# Nanobody side chains against a helix and strand of the HicB antitoxin

A lone tyrosine lies amid the aspartates of a helix in the target, a type II toxin-antitoxin system HicB family antitoxin from Rhodospirillales. This helix, a neighbouring strand and their adjoining loops form the site for a designed nanobody. All structures and outcomes described here come from computation, and none from experiment.

Target sequence: MMEYKGYKAQIDFDNDAGVFVGEVINTHDGITFTGRSVDELRESFRRAVDDYLDLSCDMGGDGEQPFSGRLSIRINPILHRAIADCAAREGKSLSAWIADCLGRAAGVAKVKAS

Starting nanobody: QVQLQESGGGLVQPGGSLRLSCAASGFTYDELYSSWVRQAPGEGREWVSFISADGSSIYYADSVKGRFTIARDNVKNTLYLLMDSLKSDDTAVYYCAKTVRRSEDERYTYWGQGTQVTVSS

Here is the predicted structure of the unmutated complex.
């Protein structure tokens, strides 16, 4: 299984067409690529992923990325209010406040998420 | 300058099919990929599909996967979108787009003027 920038692809050989065929398996969108050799296939895979990521920027969204920086969580409503109050007291957006807290908990000093 | 002209749009009933074409003329830089992008009234743009310059890589949005087919004819410099099993949600202006490398670190996208696809009974 090939992997690039967190995307995983399953590889098969199309005997009728005489080419290797790859399909990205960890996205809902359809991403496929082909090559006549292992080297061509690897290059096609990298290009497919890079073009998909470029496309995601153009659409104003992240697309389906393994580590896009986008996260959706559900928390207890009482906790939700508490953290919103904390962010407001610090003059931060809720997102910025959460990112700071998660960075401290994970031991990472990072720039803001996009 | 690259110029892109879409054609093949129109009115079709749900379940119907259409074939969009995009004729490209001019040359400026190495092409990376060509795309179909649609925009319904009051909505943002949705990238429907793209195909790499040599045809070795293809993308479909989940919303059209299995129903739409992108193809290119590099001899005629023409990009196609075959749309089957059309639904009312597919109603939009469809734009052809060509993304090129202008330099090692610079990409640029050329856009056509769009063709209207309307799916209604």

Numbering runs sequentially along each chain and follows no antibody scheme. At the start, binder residues 56, 58 and 60 pair with the target strand through backbone hydrogen bonds, while binder Tyr33, Trp47, Phe50 and Tyr59 cover the helix. Each round modifies the incumbent, the best design so far.

## Round 1: p.Ile58Asp and p.Tyr59Asn

The modelled interface after these replacements is plausibly far less stable. Binder Ile58 pairs with target Thr32, and Tyr59 rests on target Asp29, Tyr52 and Leu55, but the variant cannot be placed reliably. Smaller polar side chains may sacrifice too much packing, and the starting design stays.

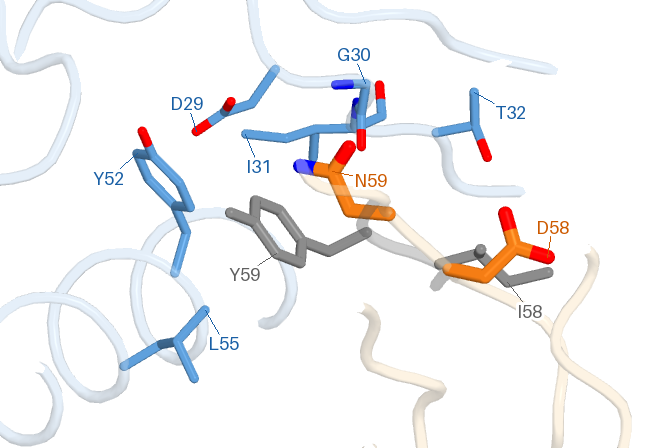
p.Ile58Asp and p.Tyr59Asn overlaid on the earlier pose near target Thr32 and Tyr52, with old side chains gray, new ones orange and target residues blue. In every panel, a dashed line is a polar contact in that particular model; only those that persist from model to model count as bonds in the text.

## Round 2: p.Arg107Lys and p.Tyr108Glu

When this pair enters the binder, predicted affinity holds. Binder Arg107 forms salt bridges with target Asp51 and Asp54, and lysine bridges target Asp54 and Asp58, suggesting that either cation suits this acidic stretch. Binder position 108 has no lasting contact in either form. Neither replacement is kept.

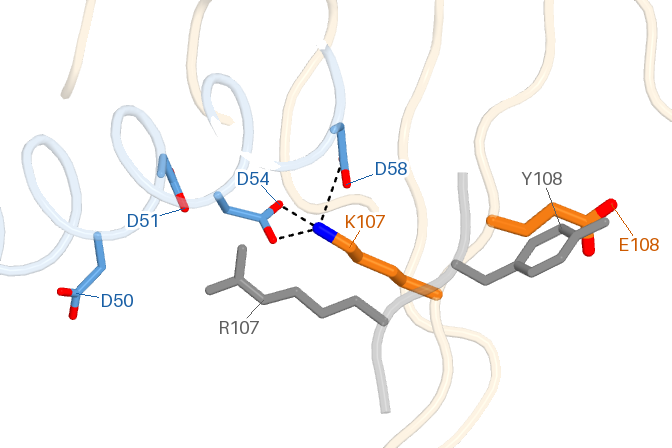
p.Arg107Lys and p.Tyr108Glu with target Asp51, Asp54 and Asp58.

## Round 3: p.Ser56Thr and p.Ser57Ala

Carrying these replacements, the binder is expected to attach more firmly, and it becomes the incumbent. Threonine preserves the backbone bond to target Thr34. Alanine gives up a hydrogen bond to target Ser44 but remains against target Ala48, which may prefer a nonpolar neighbour. Target Arg47 also gains packing from binder Ser52 and a salt bridge from binder Asp54.

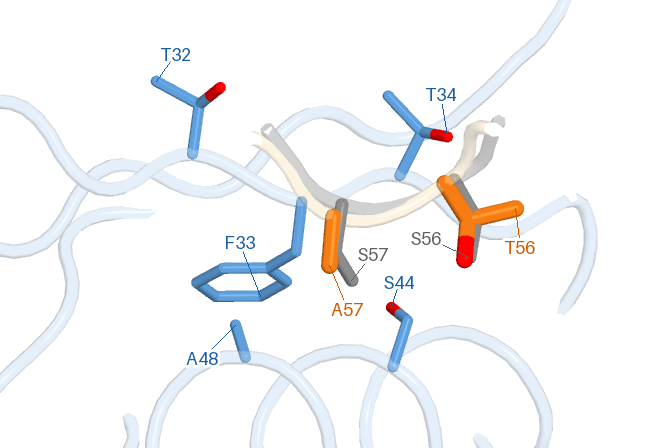
p.Ser56Thr and p.Ser57Ala with target Thr34, Ser44 and Ala48.

## Round 4: p.Asp54Glu and p.Thr56Ser

The modelled interface after this pair is plausibly as stable as before. Glutamate maintains the salt bridge to target Arg47, so charge may matter more than length. Serine keeps the backbone bond to target Thr34 and adds a hydrogen bond to target Ser44. The incumbent is unchanged.

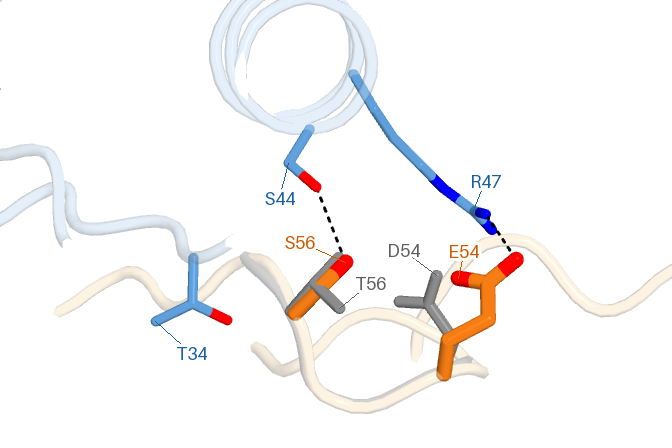
p.Asp54Glu and p.Thr56Ser with target Thr34, Ser44 and Arg47.

## Round 5: p.Asp54Tyr and p.Ile58Asn

With these replacements, predicted affinity falls steeply, and both are dropped. Tyrosine lacks the charge that links binder Asp54 to target Arg47, and asparagine may support the strand opposite target Thr32 less well than isoleucine. No trustworthy pose emerges to test either idea.

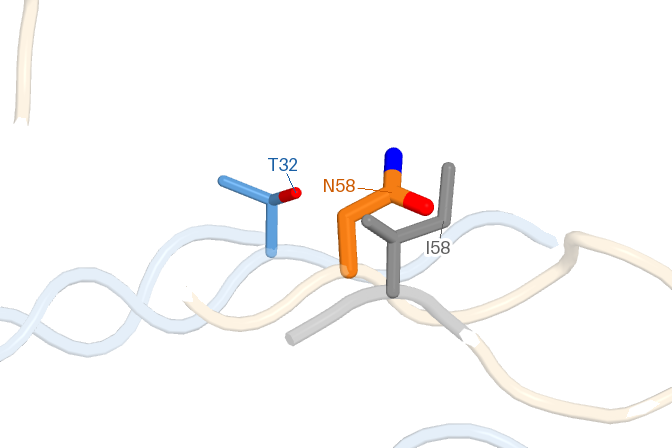
p.Ile58Asn with target Thr32.

## Round 6: p.Ile58His and p.Tyr59Arg

Carrying this pair, the binder is expected to attach much less firmly, so the incumbent stands. The original residues pair with target Thr32 and cover target Tyr52 and Leu55, whereas the variant's placement is uncertain. As in round 1, losing the aromatic ring at binder position 59 may contribute.

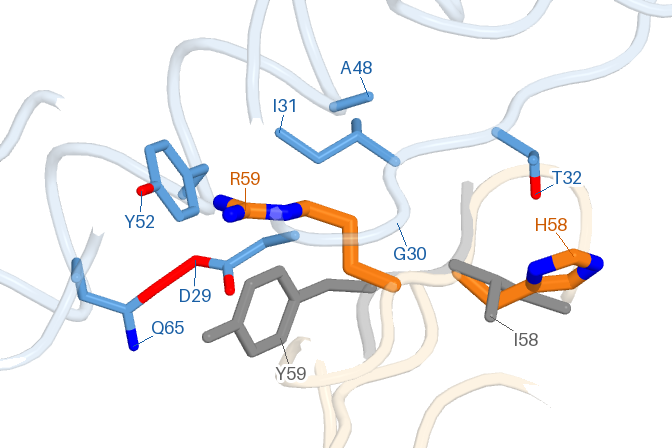
p.Ile58His and p.Tyr59Arg overlaid on the earlier pose near target Asp29, Thr32 and Tyr52.

## Round 7: p.Phe50Leu, p.Ser52Gln and p.Ile58Gln

The modelled interface after these replacements is plausibly less stable, and none is retained. Binder Phe50 touches target Asp51, Tyr52 and Leu55, of which leucine reaches only the last. Binder Gln52 adds hydrogen bonds to target Arg47 and Asp51, and Gln58 keeps the strand pairing. The new bonds apparently cannot offset the reduced packing and a lost hydrogen bond between binder Tyr33 and target Asp54.

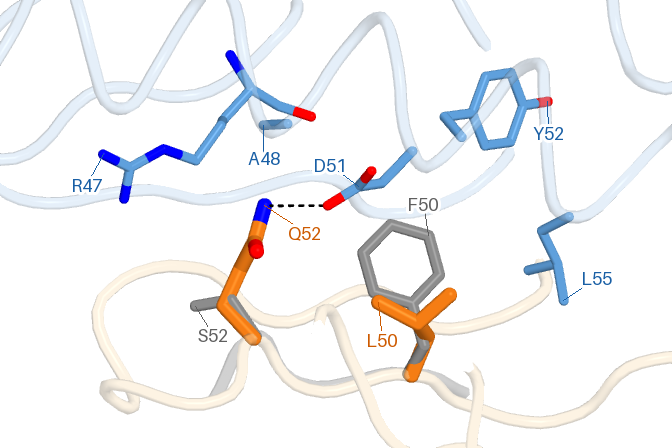
p.Phe50Leu and p.Ser52Gln with target Arg47, Asp51, Tyr52 and Leu55.

## Round 8: p.Tyr33Ile and p.Ile58Met

When this pair enters the binder, predicted affinity falls. Isoleucine still meets target Asp51 but has no hydroxyl to bond with target Asp54, a possible cause. Methionine preserves the backbone bond to target Thr32, while target Arg47 trades contact with binder Ser52 for a hydrogen bond with Thr56. The incumbent remains.

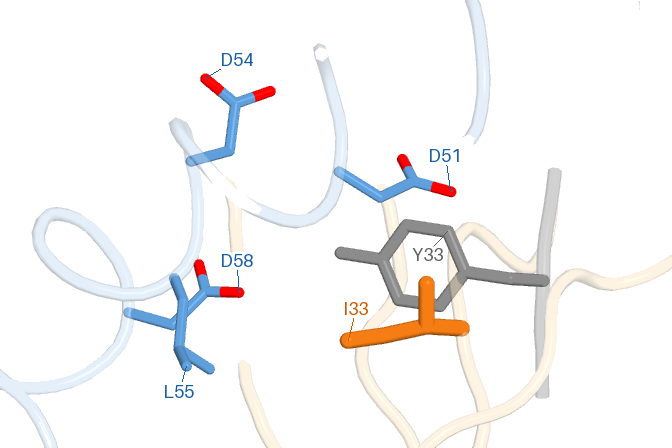
p.Tyr33Ile with target Asp51 and Asp54.

## Round 9: p.Ala57Val and p.Arg107Asp

Carrying these replacements, the binder is expected to attach less firmly, and both are discarded. Valine extends alanine's contact with target Ala48 to Ser44 and Arg47. Aspartate, however, loses the salt bridge to target Asp54, which also loses its bond to binder Tyr33. Charge reversal beside an acidic helix seems the likelier cost.

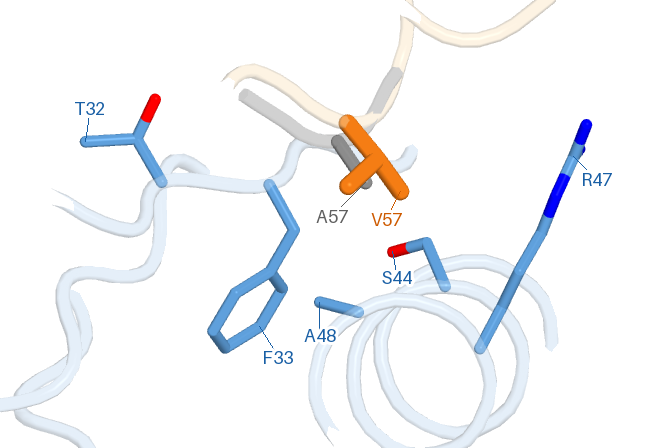
p.Ala57Val with target Ser44, Arg47 and Ala48.

## Round 10: p.Phe50His, p.Arg102Leu and p.Thr109Tyr

The modelled interface after these replacements is plausibly more stable, and all three pass into the incumbent. Binder Tyr109 reaches target Asp58 with a hydrogen bond where the shorter threonine has no lasting contact. Histidine keeps phenylalanine's contacts with target Asp51 and Leu55 but not Tyr52, and binder position 102 stays unengaged. The new bond may explain the gain, although no replacement is isolated.

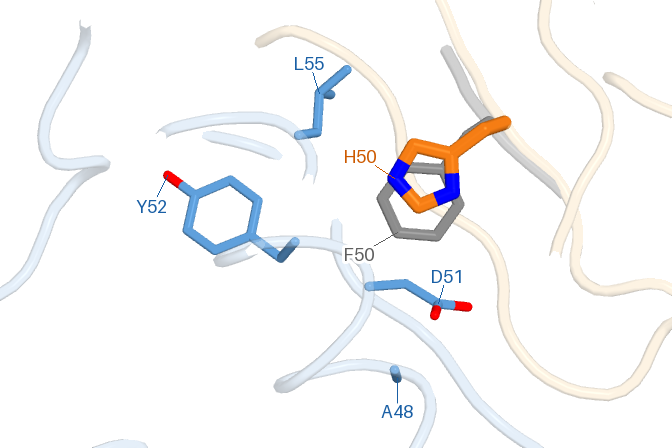
p.Phe50His with target Asp51, Tyr52 and Leu55.

## Round 11: p.Ser52Thr, p.Thr56Ser and p.Tyr109Thr

With this combination, predicted affinity falls, and the incumbent stays. Binder Thr52 leans on target Arg47, which serine only grazes, and Ser56 maintains the pairing with target Thr34. The losses are binder Tyr109's bond to target Asp58, perhaps the main cost, and binder Ala57's contact with target Arg47.

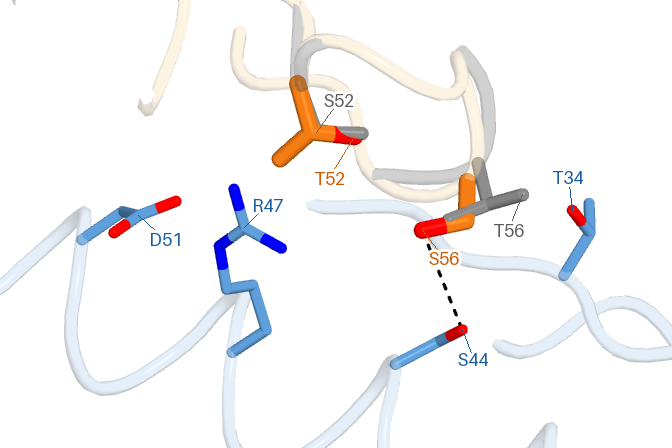
p.Ser52Thr and p.Thr56Ser near target Thr34 and Arg47, with the old binder overlaid on the new pose.

## Round 12: p.His50Phe and p.Tyr109Thr

Carrying these reversions, the binder is expected to attach less firmly, so neither is adopted. Phenylalanine recovers contact with target Tyr52, but threonine again forfeits the bond to target Asp58. Binder Leu102 is still present, so it seems insufficient to explain round 10. Together with round 11, this points toward binder Tyr109 without excluding His50.

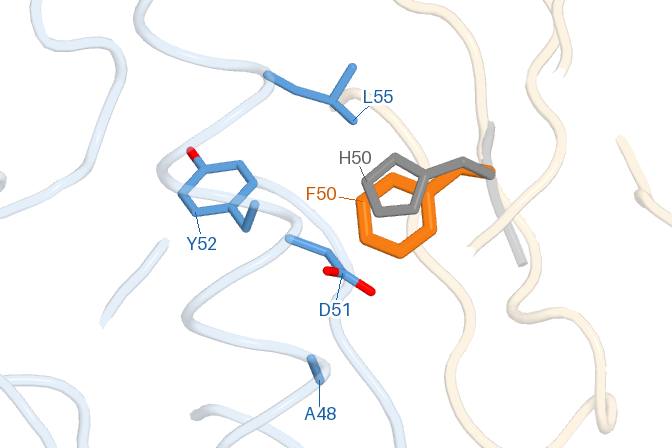
p.His50Phe with target Asp51, Tyr52 and Leu55.

## Round 13: p.Tyr33Lys and p.Ala57Trp

The modelled interface after this pair is plausibly far less stable. Lysine exchanges tyrosine's hydrogen bond to target Asp54 for a salt bridge to target Asp51. Where alanine meets target Arg47 and Ala48, tryptophan spreads across Ile31, Phe33, Ala48 and Asp51. Its bulk may disturb the fit, since binder His50 loses target Asp51 and binder Arg107 loses its salt bridge. The variant is set aside.

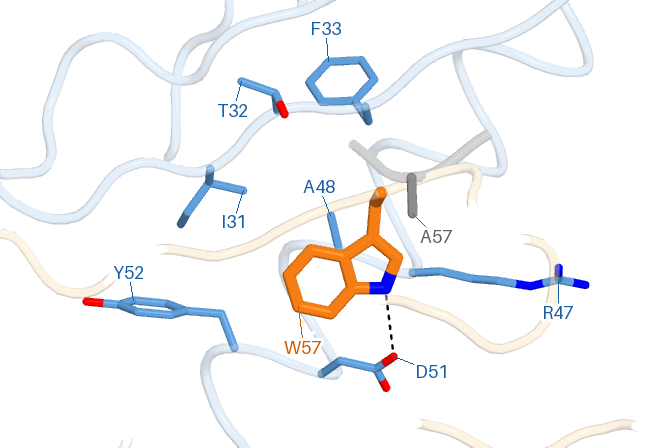
p.Ala57Trp with target Ile31, Phe33, Ala48 and Asp51.

## Round 14: p.Ile58Leu and p.Arg107Pro

When these replacements enter the binder, predicted affinity drops sharply. Leucine retains the backbone bond to target Thr32, but proline abandons target Asp54. Binder Arg101 takes over that salt bridge, yet binder Tyr33, Ala57 and Tyr59 all lose helix contacts, suggesting that proline may reshape the loop and shift the interface. The incumbent stands.

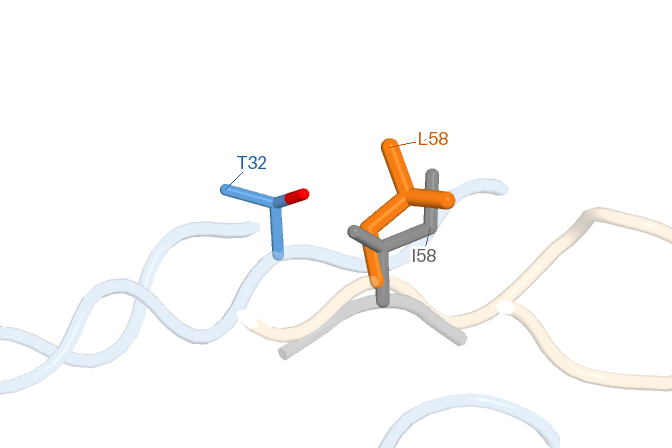
p.Ile58Leu with target Thr32.

## Round 15: p.Ser52Trp and p.Ala57Met

Carrying this pair, the binder is expected to attach far less firmly, and neither replacement is kept. Binder Ser52 and Ala57 are both small and lie close to target Arg47, so enlarging them together may crowd the helix. Without a dependable pose, this remains conjecture.

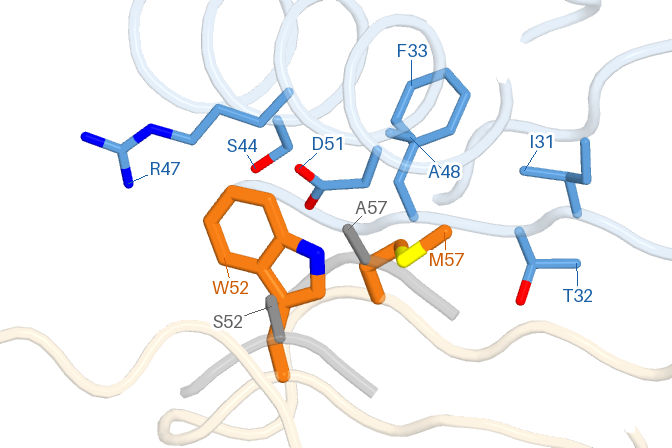
p.Ser52Trp and p.Ala57Met with target Arg47, Ala48 and Asp51.

## Round 16: p.Ala57Ile and p.Tyr59Phe

The modelled interface after these replacements is plausibly more stable, making this variant the incumbent. Isoleucine, like alanine, rests on target Arg47 and Ala48. Phenylalanine leaves target Asp29, keeps Tyr52 and Leu55, and gains Ile31, Ala48 and Asp51. Without a hydroxyl, the ring may settle deeper between strand and helix, although the two replacements share the credit. Binder Tyr33 also moves its hydrogen bond to target Asp51, and binder Val37 meets target Met59.

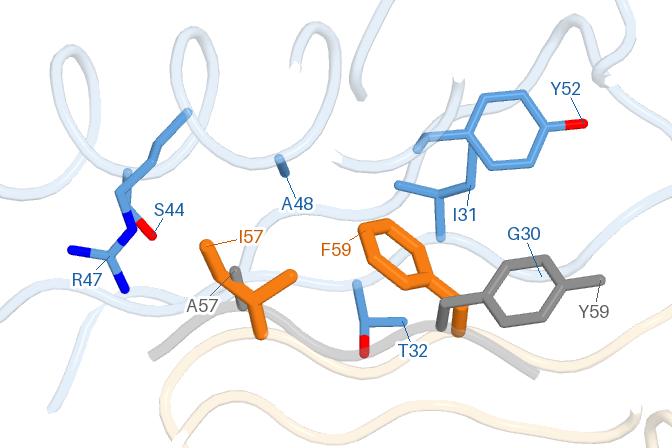
p.Ala57Ile and p.Tyr59Phe with target Ile31, Arg47, Ala48 and Tyr52.

## Round 17: p.Ala97Phe and p.Arg107Glu

With this pair, predicted affinity falls, and the incumbent remains. Phenylalanine loses alanine's contact with target Met59, and glutamate loses arginine's salt bridges to target Asp54 and Asp58. Binder Trp47 also gives up its backbone bond to target Met59. As in round 9, charge repulsion is a reasonable suspect.

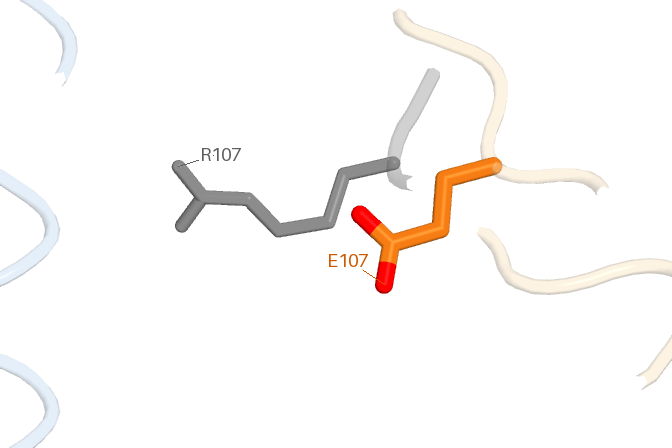
p.Arg107Glu with the old binder overlaid on the new pose and no target residue near enough to draw.

## The final design and what the target asks of a binder

The best design overall comes from round 16 and is predicted to bind far better than the start, with a confidently modelled interface. It carries p.Phe50His, p.Ser56Thr, p.Ser57Ile, p.Tyr59Phe, p.Arg102Leu and p.Thr109Tyr.

Final nanobody: QVQLQESGGGLVQPGGSLRLSCAASGFTYDELYSSWVRQAPGEGREWVSHISADGTIIFYADSVKGRFTIARDNVKNTLYLLMDSLKSDDTAVYYCAKTVRLSEDERYYYWGQGTQVTVSS

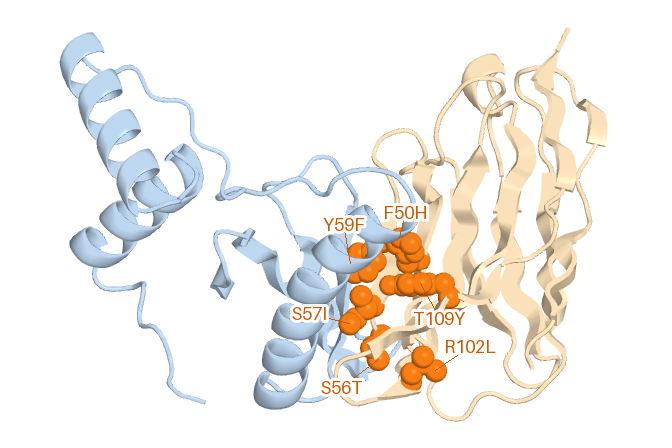
The final complex, with the target pale blue, the binder pale orange and side chains that differ from the start as orange spheres.

The predictions favor a binder that pairs its backbone at positions 56, 58 and 60 with target Thr34, Thr32 and Gly30, while nonpolar Ile57 and Phe59 lie against the helix. Binder Tyr33 and His50 cover target Leu55, and binder Val37, Trp47, Ala97 and Trp111 surround target Met59. Around this core, the models favor complementary polar groups: an acid at binder position 54 for target Arg47, a cation at 107 for target Asp54 and Asp58, and tyrosine at 109 for target Asp58.

Because replacements always come in combination, the cautions are inferences. The predictions disfavor an acid or proline at binder position 107, tryptophan at 52 or 57, and removal of Tyr33 or Tyr109. They also favor keeping binder Ile58, since every variant that replaces it fares worse, even when its backbone bond survives, a pattern its contacts do not explain.